# Mutating an antibody Fv against a DUF3343 protein

A phenylalanine on a helix marked the binding site on the target, a DUF3343 domain-containing protein from Tissierellia. Around it lay small hydroxyl side chains, several lysines and a nonpolar patch of strands.

Target sequence: MNKYIVFHSTSLVFKSEKIIKDRNIDYKIIPTPKIYDQVYCGVCICIDEGNYNRVKKLLNDNYIEHYTG

Starting design: VH: QVKLVESGGGVVQPGRSLRLSCEASGFTFDVYIDHWVRQAPGKGLEWVAVIFGKEGITYYADSVKGRFTISRDNSKNTVFMQMDSLRAEDTAVYYCHRIDFGLDDISSYWGQGTLVTVSS VL: DIQMTQSPSTLSASVGDRVTITCRASQFIGDDLAWYQQKPGKAPKLLIYKASTLESGVPSRFSGSGSETHFTLTISSLQPDDVATYYCQEFKSVQFTFGQGTKVEIK

Computed backbone of the complex, before any changes:
């Protein structure tokens, strides 16, 4: 089951991508689902549910503001 | 060392097509954001198109939407822009701009530009 | 869409003067702002990112400040080598919008 992590800015998406990729966690960059795109950046990160909490912790540890919808 | 080189500019008549290439060399990572940015003679910088991620998600300025197509071949480390139905207002120097977002820094790389002139 | 408005459009100052250029975003962009210097016939060069962080190799007379919607680029003591056009760029949207530019001249 896929989970979405949304961000306020494009810069945060790609900083997060670098962290996630460096840890060899599978992810995709996708267009932000329309229910979120009124407030958040137009691209977001898609993560498998099994990695979701691990990724949220990584982003928190690096002080990257993010949201789950 | 690291370098971006644009090519494919030239003089064409309105309604014709051109294909721009941006060859990247000396880069080791694949989490870049690639843009085409243009500058008409005597004018400011204008964002034109961007390509994101390995999935190749693209966005375009309204002024070029439907006429220009950005693409990327990661095996050749080359970014392309197909420009169809060219108009006089597309006359500009076209820059390839690559951004790498690090944790603590940002790296910004520009090519030298390639001139596109569209004249009747 | 985010609009970036720079002021002034043109600025003339003497060598040694303190020069301030402003950039205003039409929406909150946090600190997702960069400043570029462009000399005639050359590609732009990154000066400042994250609103206030100086790029490596950029003289310390350059500084950036501001957040949210109002940003400034300051040259503490203008030098002849600083004659150029300066642009801000936002990194919040997928459009990566530039300001219209500020031309700095020596009078």
């Amino acid at each position: 089951m896929n989970k979405y992590i949304v961000f306020h800015s494009t810069s945060l998406v790609f900083k997060s991508e670098k962290i996630i990729k460096d840890r060899n966690i599978d992810y995709k960059i996708i267009p932000t689902p329309k229910i979120y795109d009124q407030v958040y950046c137009g691209v977001c990160i898609c993560i498998d549910e099994g990695n979701y909490n691990r990724v949220k912790k990584l982003l928190n540890d690096n002080y990257i503001e993010h949201y789950t919808g | 060392q690291v370098k971006l080189v644009e090519s494919g500019g030239g003089v064409v008549q309105p309604g014709r097509s051109l294909r721009l290439s941006c060859e990247a060399s000396g880069f080791t990572f694949d989490v870049y954001i690639d843009h085409w940015v243009r500058q008409a003679p005597g004018k400011g910088l204008e964002w034109v198109a961007v390509i994101f991620g390995k999935e190749g998600i693209t966005y375009y300025a309204d002024s070029v939407k439907g006429r220009f197509t950005i693409s990327r071949d990661n095996s050749k480390n080359t970014v392309f822009m197909q420009m169809d139905s060219l108009r006089a207002e597309d006359t500009a120097v076209y820059y390839c701009h690559r951004i790498d977002f690090g944790l603590d820094d940002i790296s910004s790389y520009w090519g030298q530009g390639t001139l596109v002139t569209v004249s009747s | 869409d985010i609009q970036m408005t720079q002021s002034p459009s043109t600025l003339s100052a003497s060598v040694g003067d303190r020069v301030t250029i402003t950039c205003r975003a039409s929406q909150f962009i946090g600190d997702d702002l960069a400043w570029y210097q462009q000399k005639p016939g050359k590609a732009p060069k990154l000066l400042i990112y994250k609103a206030s962080t100086l790029e490596s190799g950029v003289p310390s007379r350059f500084s950036g400040s501001g957040s949210e919607t109002h940003f400034t680029l300051t040259i503490s003591s203008l030098q002849p080598d600083d004659v150029a056009t300066y642009y801000c760029q936002e990194f919040k949207s997928v459009q990566f919008t530039f300001g219209q530019g500020t031309k700095v001249e020596i009078k």

All structures and outcomes here were computed rather than measured. Numbering is sequential along each chain. Binder residues are marked heavy or light, and unmarked residues belong to the target.

## Trial 1: light Lys92His

As far as predicted binding went, light Lys92His was neutral and was not kept. In CDR-L3, histidine traded lysine's packing against target His8 for a hydrogen bond to its backbone, while the main-chain pairing with Thr10 persisted.

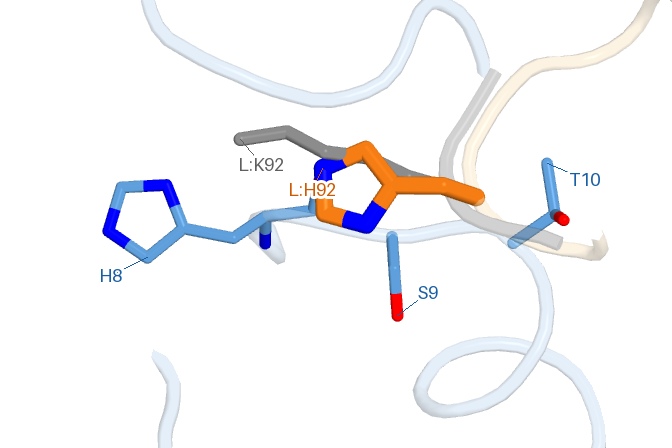
Light Lys92His beside His8, Ser9 and Thr10, with the old side chain gray, the new one orange and target residues blue. In every panel, a dashed line is a polar contact in that particular model; the discussion ignores those that don't recur across predictions.

## Trial 2: heavy Ile57Pro

Introduced into the binder, heavy Ile57Pro gave about the same predicted affinity and was set aside. Like isoleucine, this CDR-H2 proline covered the target's nonpolar Ile29, Ile30 and Pro31, although neighbouring residues lost contacts with Tyr27 and Lys28.

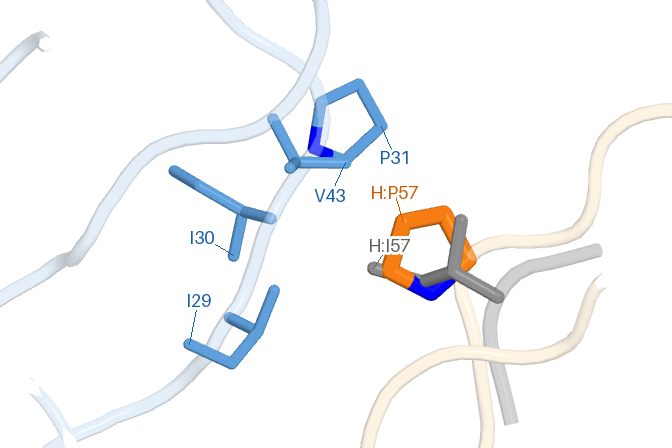
Heavy Ile57Pro beside target Ile29, Ile30 and Pro31.

## Trial 3: heavy Phe52Ser, Tyr59Lys, Gly102Ser and light Asp32Leu

Predicted binding after heavy Phe52Ser, Tyr59Lys and Gly102Ser with light Asp32Leu was greatly reduced, and no reliable pose emerged. The aromatic rings had rested against target Thr10, Phe14 and Val43, and light Asp32 had hydrogen-bonded to Ser9 and Ser11, which leucine's side chain cannot do. No single mutation could be blamed.

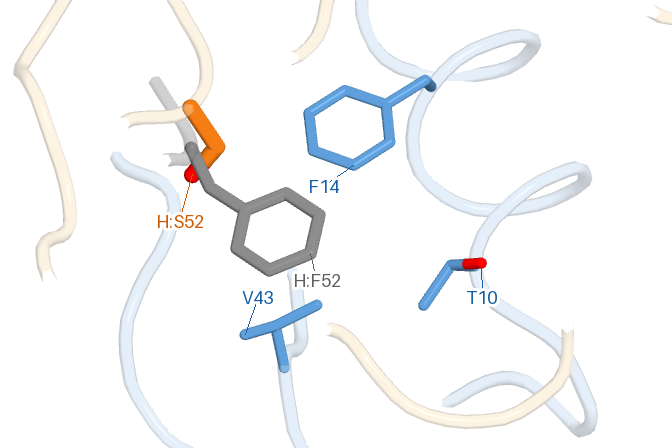
Heavy Phe52Ser with target Thr10, Phe14 and Val43.

## Trial 4: heavy Ile57Tyr and Phe101Tyr

The thing to know about heavy Ile57Tyr with Phe101Tyr is that the pair weakened the modelled interaction. Heavy Tyr57 held target Pro31 but lost Ile29 and Ile30, while heavy Tyr101 in CDR-H3 kept Ser11 and Phe14 and added Lys15. A bulky ring may have suited the strand poorly, though neither mutation was tried alone.

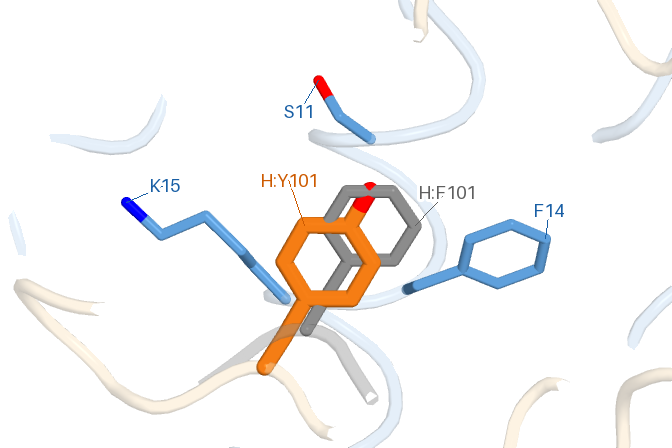
Heavy Phe101Tyr beside target Ser11, Phe14 and Lys15.

## Trial 5: heavy Phe52Arg

For predicted binding, heavy Phe52Arg was severely detrimental. Phenylalanine had lain against target Thr10 and Phe14, whereas the arginine variant could not be placed with confidence. This largely nonpolar spot probably accommodated a charge badly.

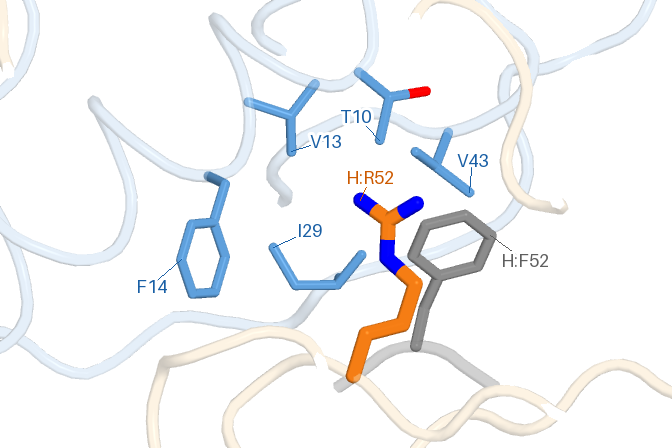
Heavy Phe52Arg with target Thr10, Val13, Phe14, Ile29 and Val43.

## Trial 6: heavy Phe52Lys and Gly53Pro

Introduced together, heavy Phe52Lys and Gly53Pro badly compromised the expected affinity and left the pose uncertain. Lysine again replaced the ring beside target Phe14 with a charge, but proline, replacing a glycine that grazed Phe14, may also have distorted CDR-H2. The starting design remained the best design so far.

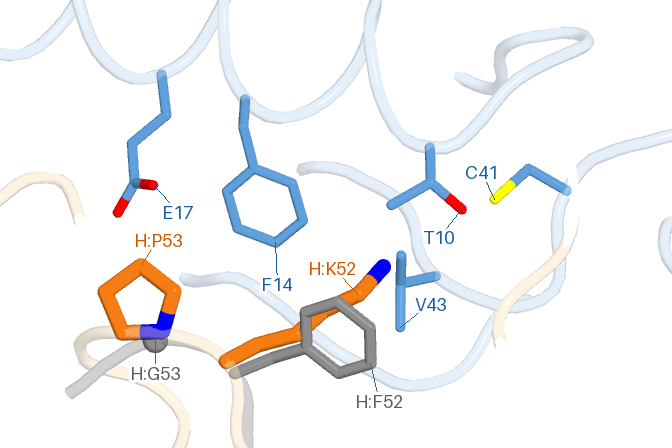
Heavy Phe52Lys and Gly53Pro laid onto the earlier pose, near target Thr10, Phe14 and Val43.

## Trial 7: heavy Ile57Val and light Lys92His

Computed binding after heavy Ile57Val and light Lys92His was improved, and both were carried forward. The smaller valine kept target Ile30 and Pro31 but released Ile29, and histidine bonded to the His8 backbone. Elsewhere, light Lys50 no longer sat near the like-charged Lys15, and heavy Asp100 lost its salt bridge to Lys18. Histidine alone had been neutral, which pointed to valine or the combination.

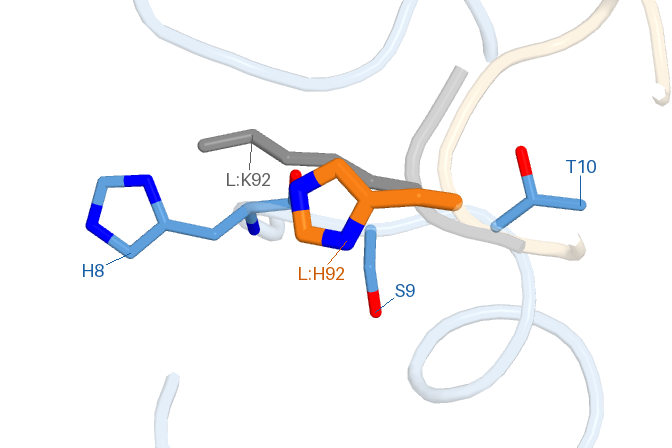
Light Lys92His beside target His8, Ser9 and Thr10.

## Trial 8: heavy Phe52Met

The main finding for heavy Phe52Met was that it strengthened the predicted interaction, so it was kept. Methionine gave up target Thr10 but stayed against Phe14 and Val43, and heavy Val57 regained Ile29. A flexible nonpolar chain perhaps fitted this space better than a rigid ring.

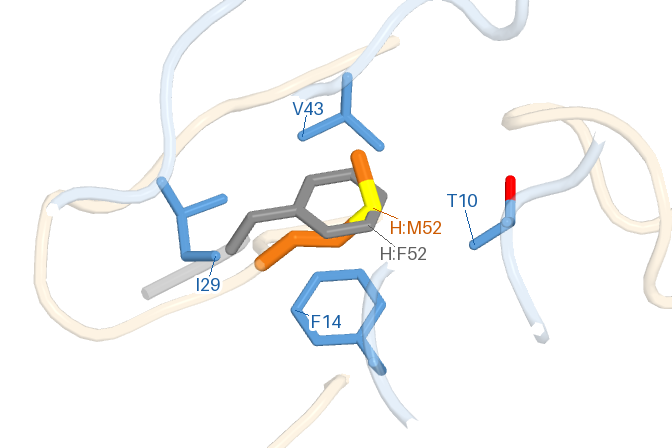
Heavy Phe52Met among target Thr10, Phe14, Ile29 and Val43.

## Trial 9: heavy Asp100Leu

As far as modelled binding went, heavy Asp100Leu was beneficial and joined the best design so far. The CDR-H3 aspartate by then only brushed target Lys18, and leucine made no lasting contact, so direct contacts did not explain the gain. Shedding a poorly paired charge may have helped, as may new packing of heavy Val31 against Phe14 and Lys18.

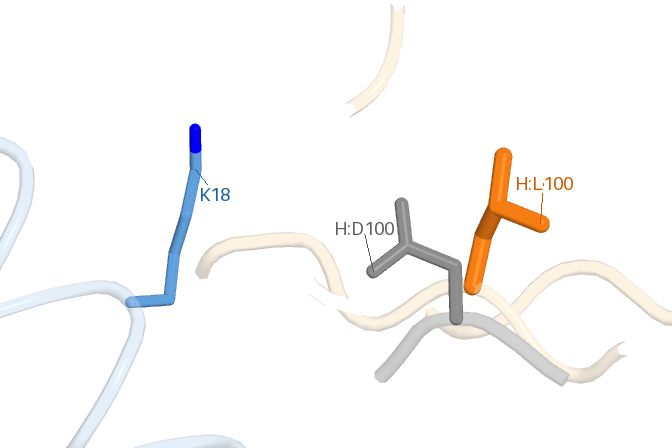
Heavy Asp100Leu with target Lys18.

## Trial 10: heavy Met52Tyr, Lys54Leu, Tyr59Leu and Gly102Lys

Introduced as a set, heavy Met52Tyr, Lys54Leu, Tyr59Leu and Gly102Lys gave a far lower predicted affinity and were dropped. Heavy Tyr52 still met target Phe14 and Val43, but the leucines forfeited hydrogen bonds to the Tyr27 and Gly42 backbones, and the new lysine found no stable partner. The individual effects could not be separated.

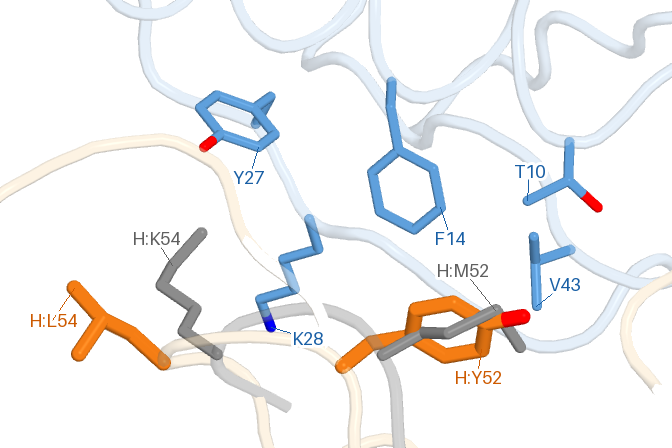
Heavy Met52Tyr and Lys54Leu with target Phe14, Tyr27, Lys28 and Val43.

## Trial 11: light Phe91Leu

Expected binding after light Phe91Leu was essentially unchanged, and phenylalanine stayed. Both residues bonded to target Ser11 through their main chain, which probably made the side chain less important.

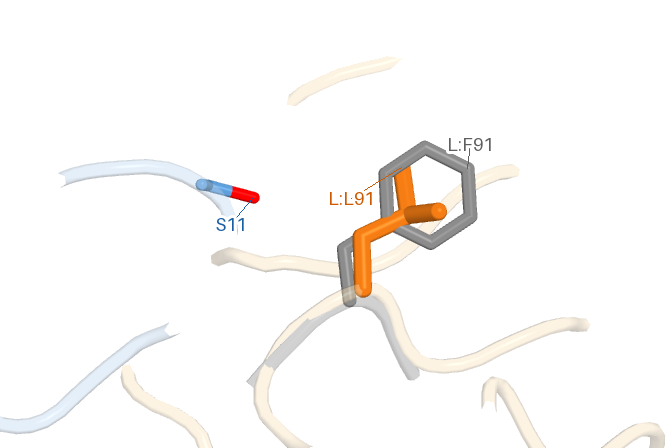
Light Phe91Leu beside target Ser11.

## Trial 12: heavy Phe29Asp, Ile33Thr, Gly56Asn and Phe101Tyr

The thing to know about heavy Phe29Asp, Ile33Thr, Gly56Asn and Phe101Tyr is that together they strengthened the predicted interaction, and all were kept. In CDR-H1, aspartate formed a salt bridge with target Lys21 where phenylalanine had made no steady contact. Heavy Thr33 and Tyr101 stayed against Phe14, and heavy Asn56, like glycine, had no regular partner. The charge pair was a plausible contributor but was never isolated.

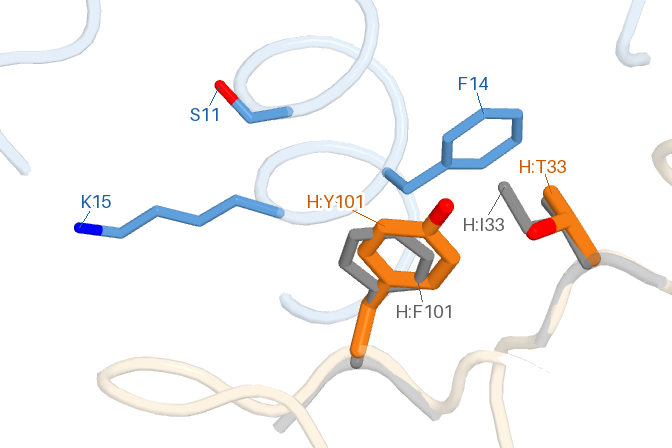
Heavy Phe101Tyr and Ile33Thr with target Ser11, Phe14 and Lys15.

## Trial 13: light His92Tyr

For computed binding, light His92Tyr was neutral and was not adopted. Tyrosine leaned on target His8 instead of bonding to its backbone. Packing against Ser9 and main-chain pairing with Thr10 survived, as with lysine and histidine.

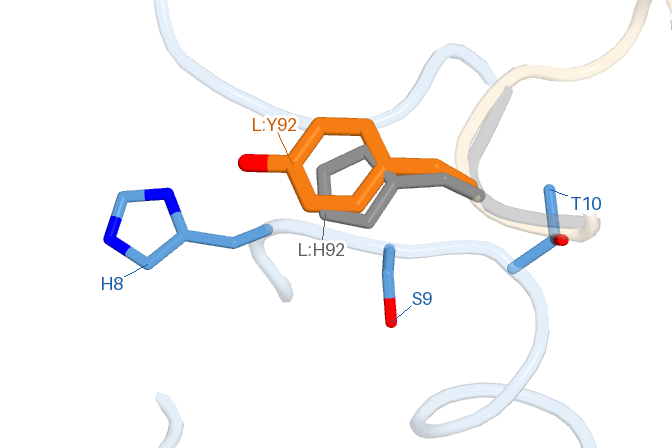
Light His92Tyr beside target His8, Ser9 and Thr10.

## Trial 14: light Phe96Tyr

Placed in the binder, light Phe96Tyr conserved the predicted affinity and was left out. The ring still touched target Thr10 and gained a hydrogen bond to it, which perhaps only repaid the cost of taking a hydroxyl out of water.

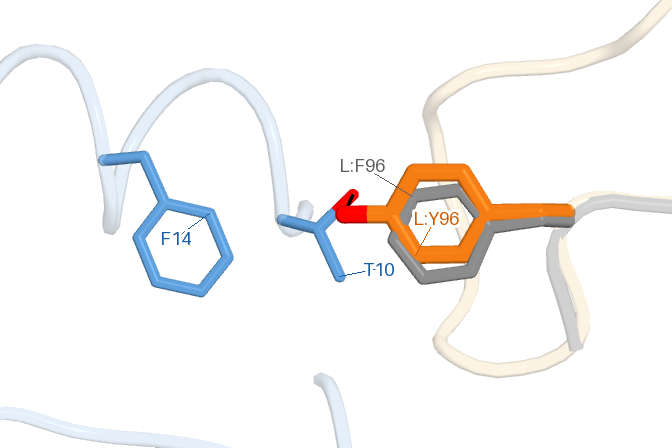
Light Phe96Tyr beside target Thr10 and Phe14.

## Trial 15: light Phe91Leu

Modelled binding after light Phe91Leu, now in the newer design, was again about the same, and phenylalanine remained. Packing against target Ser11 gave way to main-chain hydrogen bonding, while the bond to Thr10 held.

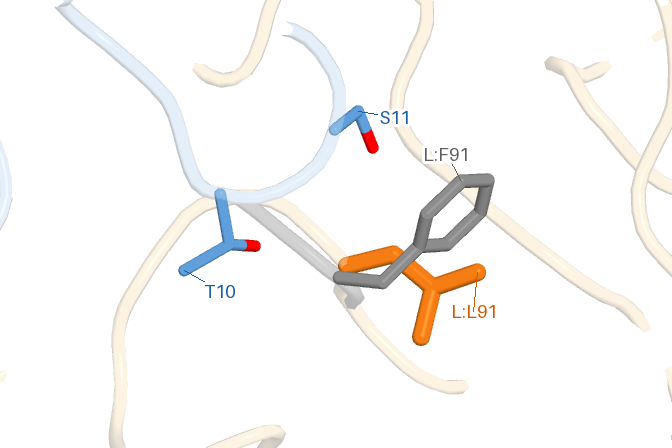
Light Phe91Leu beside target Thr10 and Ser11.

## Trial 16: heavy Tyr59Ile

The finding for heavy Tyr59Ile was that it left the predicted interaction much as it was, and it was not kept. Isoleucine lost both tyrosine's packing against target Gly42 and its bond to that backbone, suggesting that these were dispensable.

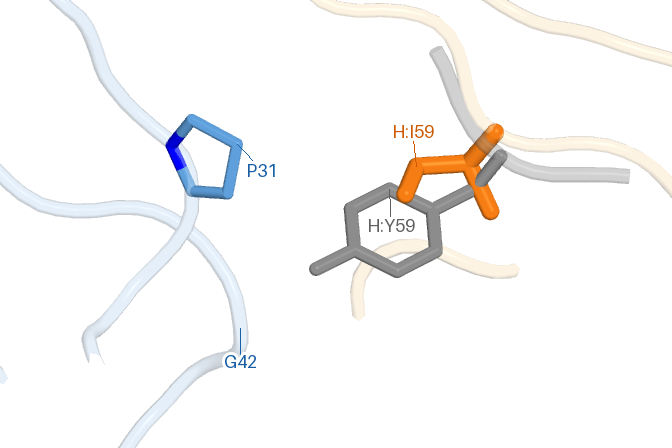
Heavy Tyr59Ile with target Pro31 and Gly42.

## Trial 17: heavy Asp104Asn

As far as expected binding went, heavy Asp104Asn was neutral, and aspartate stayed. Acid and amide alike only grazed target Lys15, so this CDR-H3 charge probably contributed little.

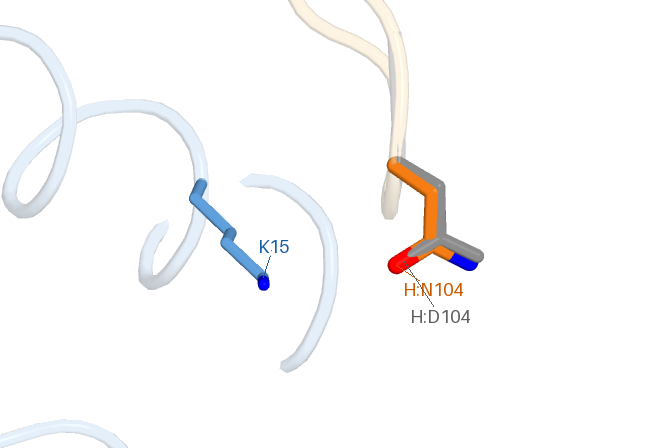
Heavy Asp104Asn near target Lys15.

## Trial 18: heavy Thr33Glu, Gly53Leu, Tyr101Ile and light Asp32Glu

Introduced together, heavy Thr33Glu, Gly53Leu and Tyr101Ile with light Asp32Glu severely compromised the predicted affinity, leaving no dependable pose. The set added a charge and removed a ring beside target Phe14, added bulk near Ile29, and lengthened the acid that had bonded to Ser9 and Ser11. Any of these could have mattered.

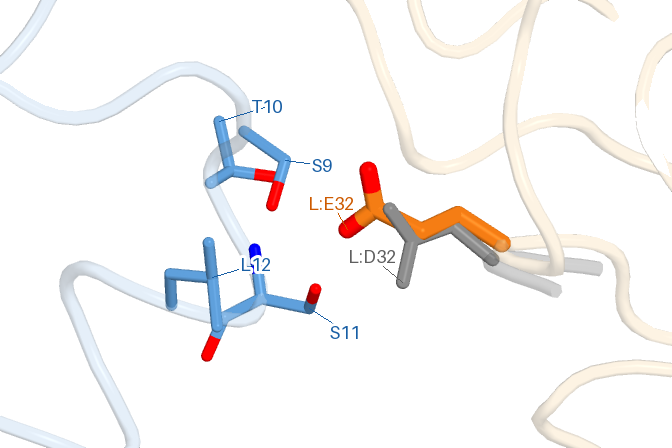
Light Asp32Glu laid onto the earlier pose, near target Ser9, Thr10, Ser11 and Leu12.

## The final design and what the target wants

The best design overall came from trial 12 and was predicted to bind far better than the start, in a confidently modelled pose. It carried heavy Phe29Asp, Ile33Thr, Phe52Met, Gly56Asn, Ile57Val, Asp100Leu and Phe101Tyr, plus light Lys92His.

Final design: VH: QVKLVESGGGVVQPGRSLRLSCEASGFTDDVYTDHWVRQAPGKGLEWVAVIMGKENVTYYADSVKGRFTISRDNSKNTVFMQMDSLRAEDTAVYYCHRILYGLDDISSYWGQGTLVTVSS VL: DIQMTQSPSTLSASVGDRVTITCRASQFIGDDLAWYQQKPGKAPKLLIYKASTLESGVPSRFSGSGSETHFTLTISSLQPDDVATYYCQEFHSVQFTFGQGTKVEIK

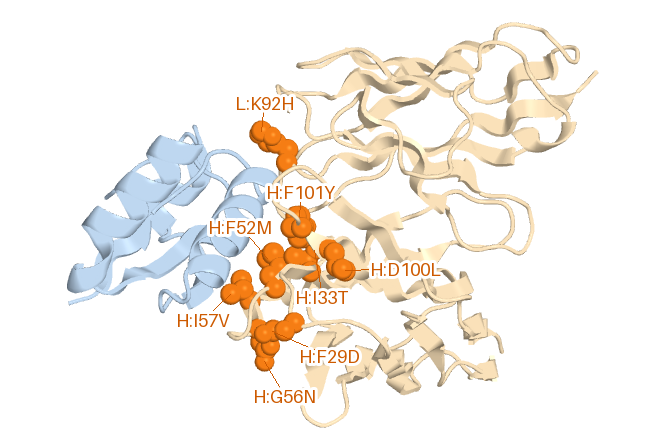
The final complex, with the target pale blue, the binder pale orange and side chains that differ from the start as orange spheres.

The predictions favored uncharged packing around target Phe14, supplied by heavy Val31, Thr33, Met52 and an aromatic ring at heavy 101, with a compact nonpolar residue at heavy 57 against Ile29 to Pro31. Methionine at heavy 52 and leucine at heavy 100 were the only gains traced to single mutations.

At the polar edges, the favored design paired heavy Asp29 and Asp30 with target Lys21 and Lys18, and light Asp32 with target Ser9 and Ser11. Light 91 and 92 held the His8 to Ser11 stretch largely through their main chain and tolerated the side chains tried.

The predictions argued most clearly against positive charge at heavy 52. Less certainly, because they came in combinations, they disfavored replacing heavy Gly53 or light Asp32, a bulky ring at heavy 57 and an acid at heavy 33.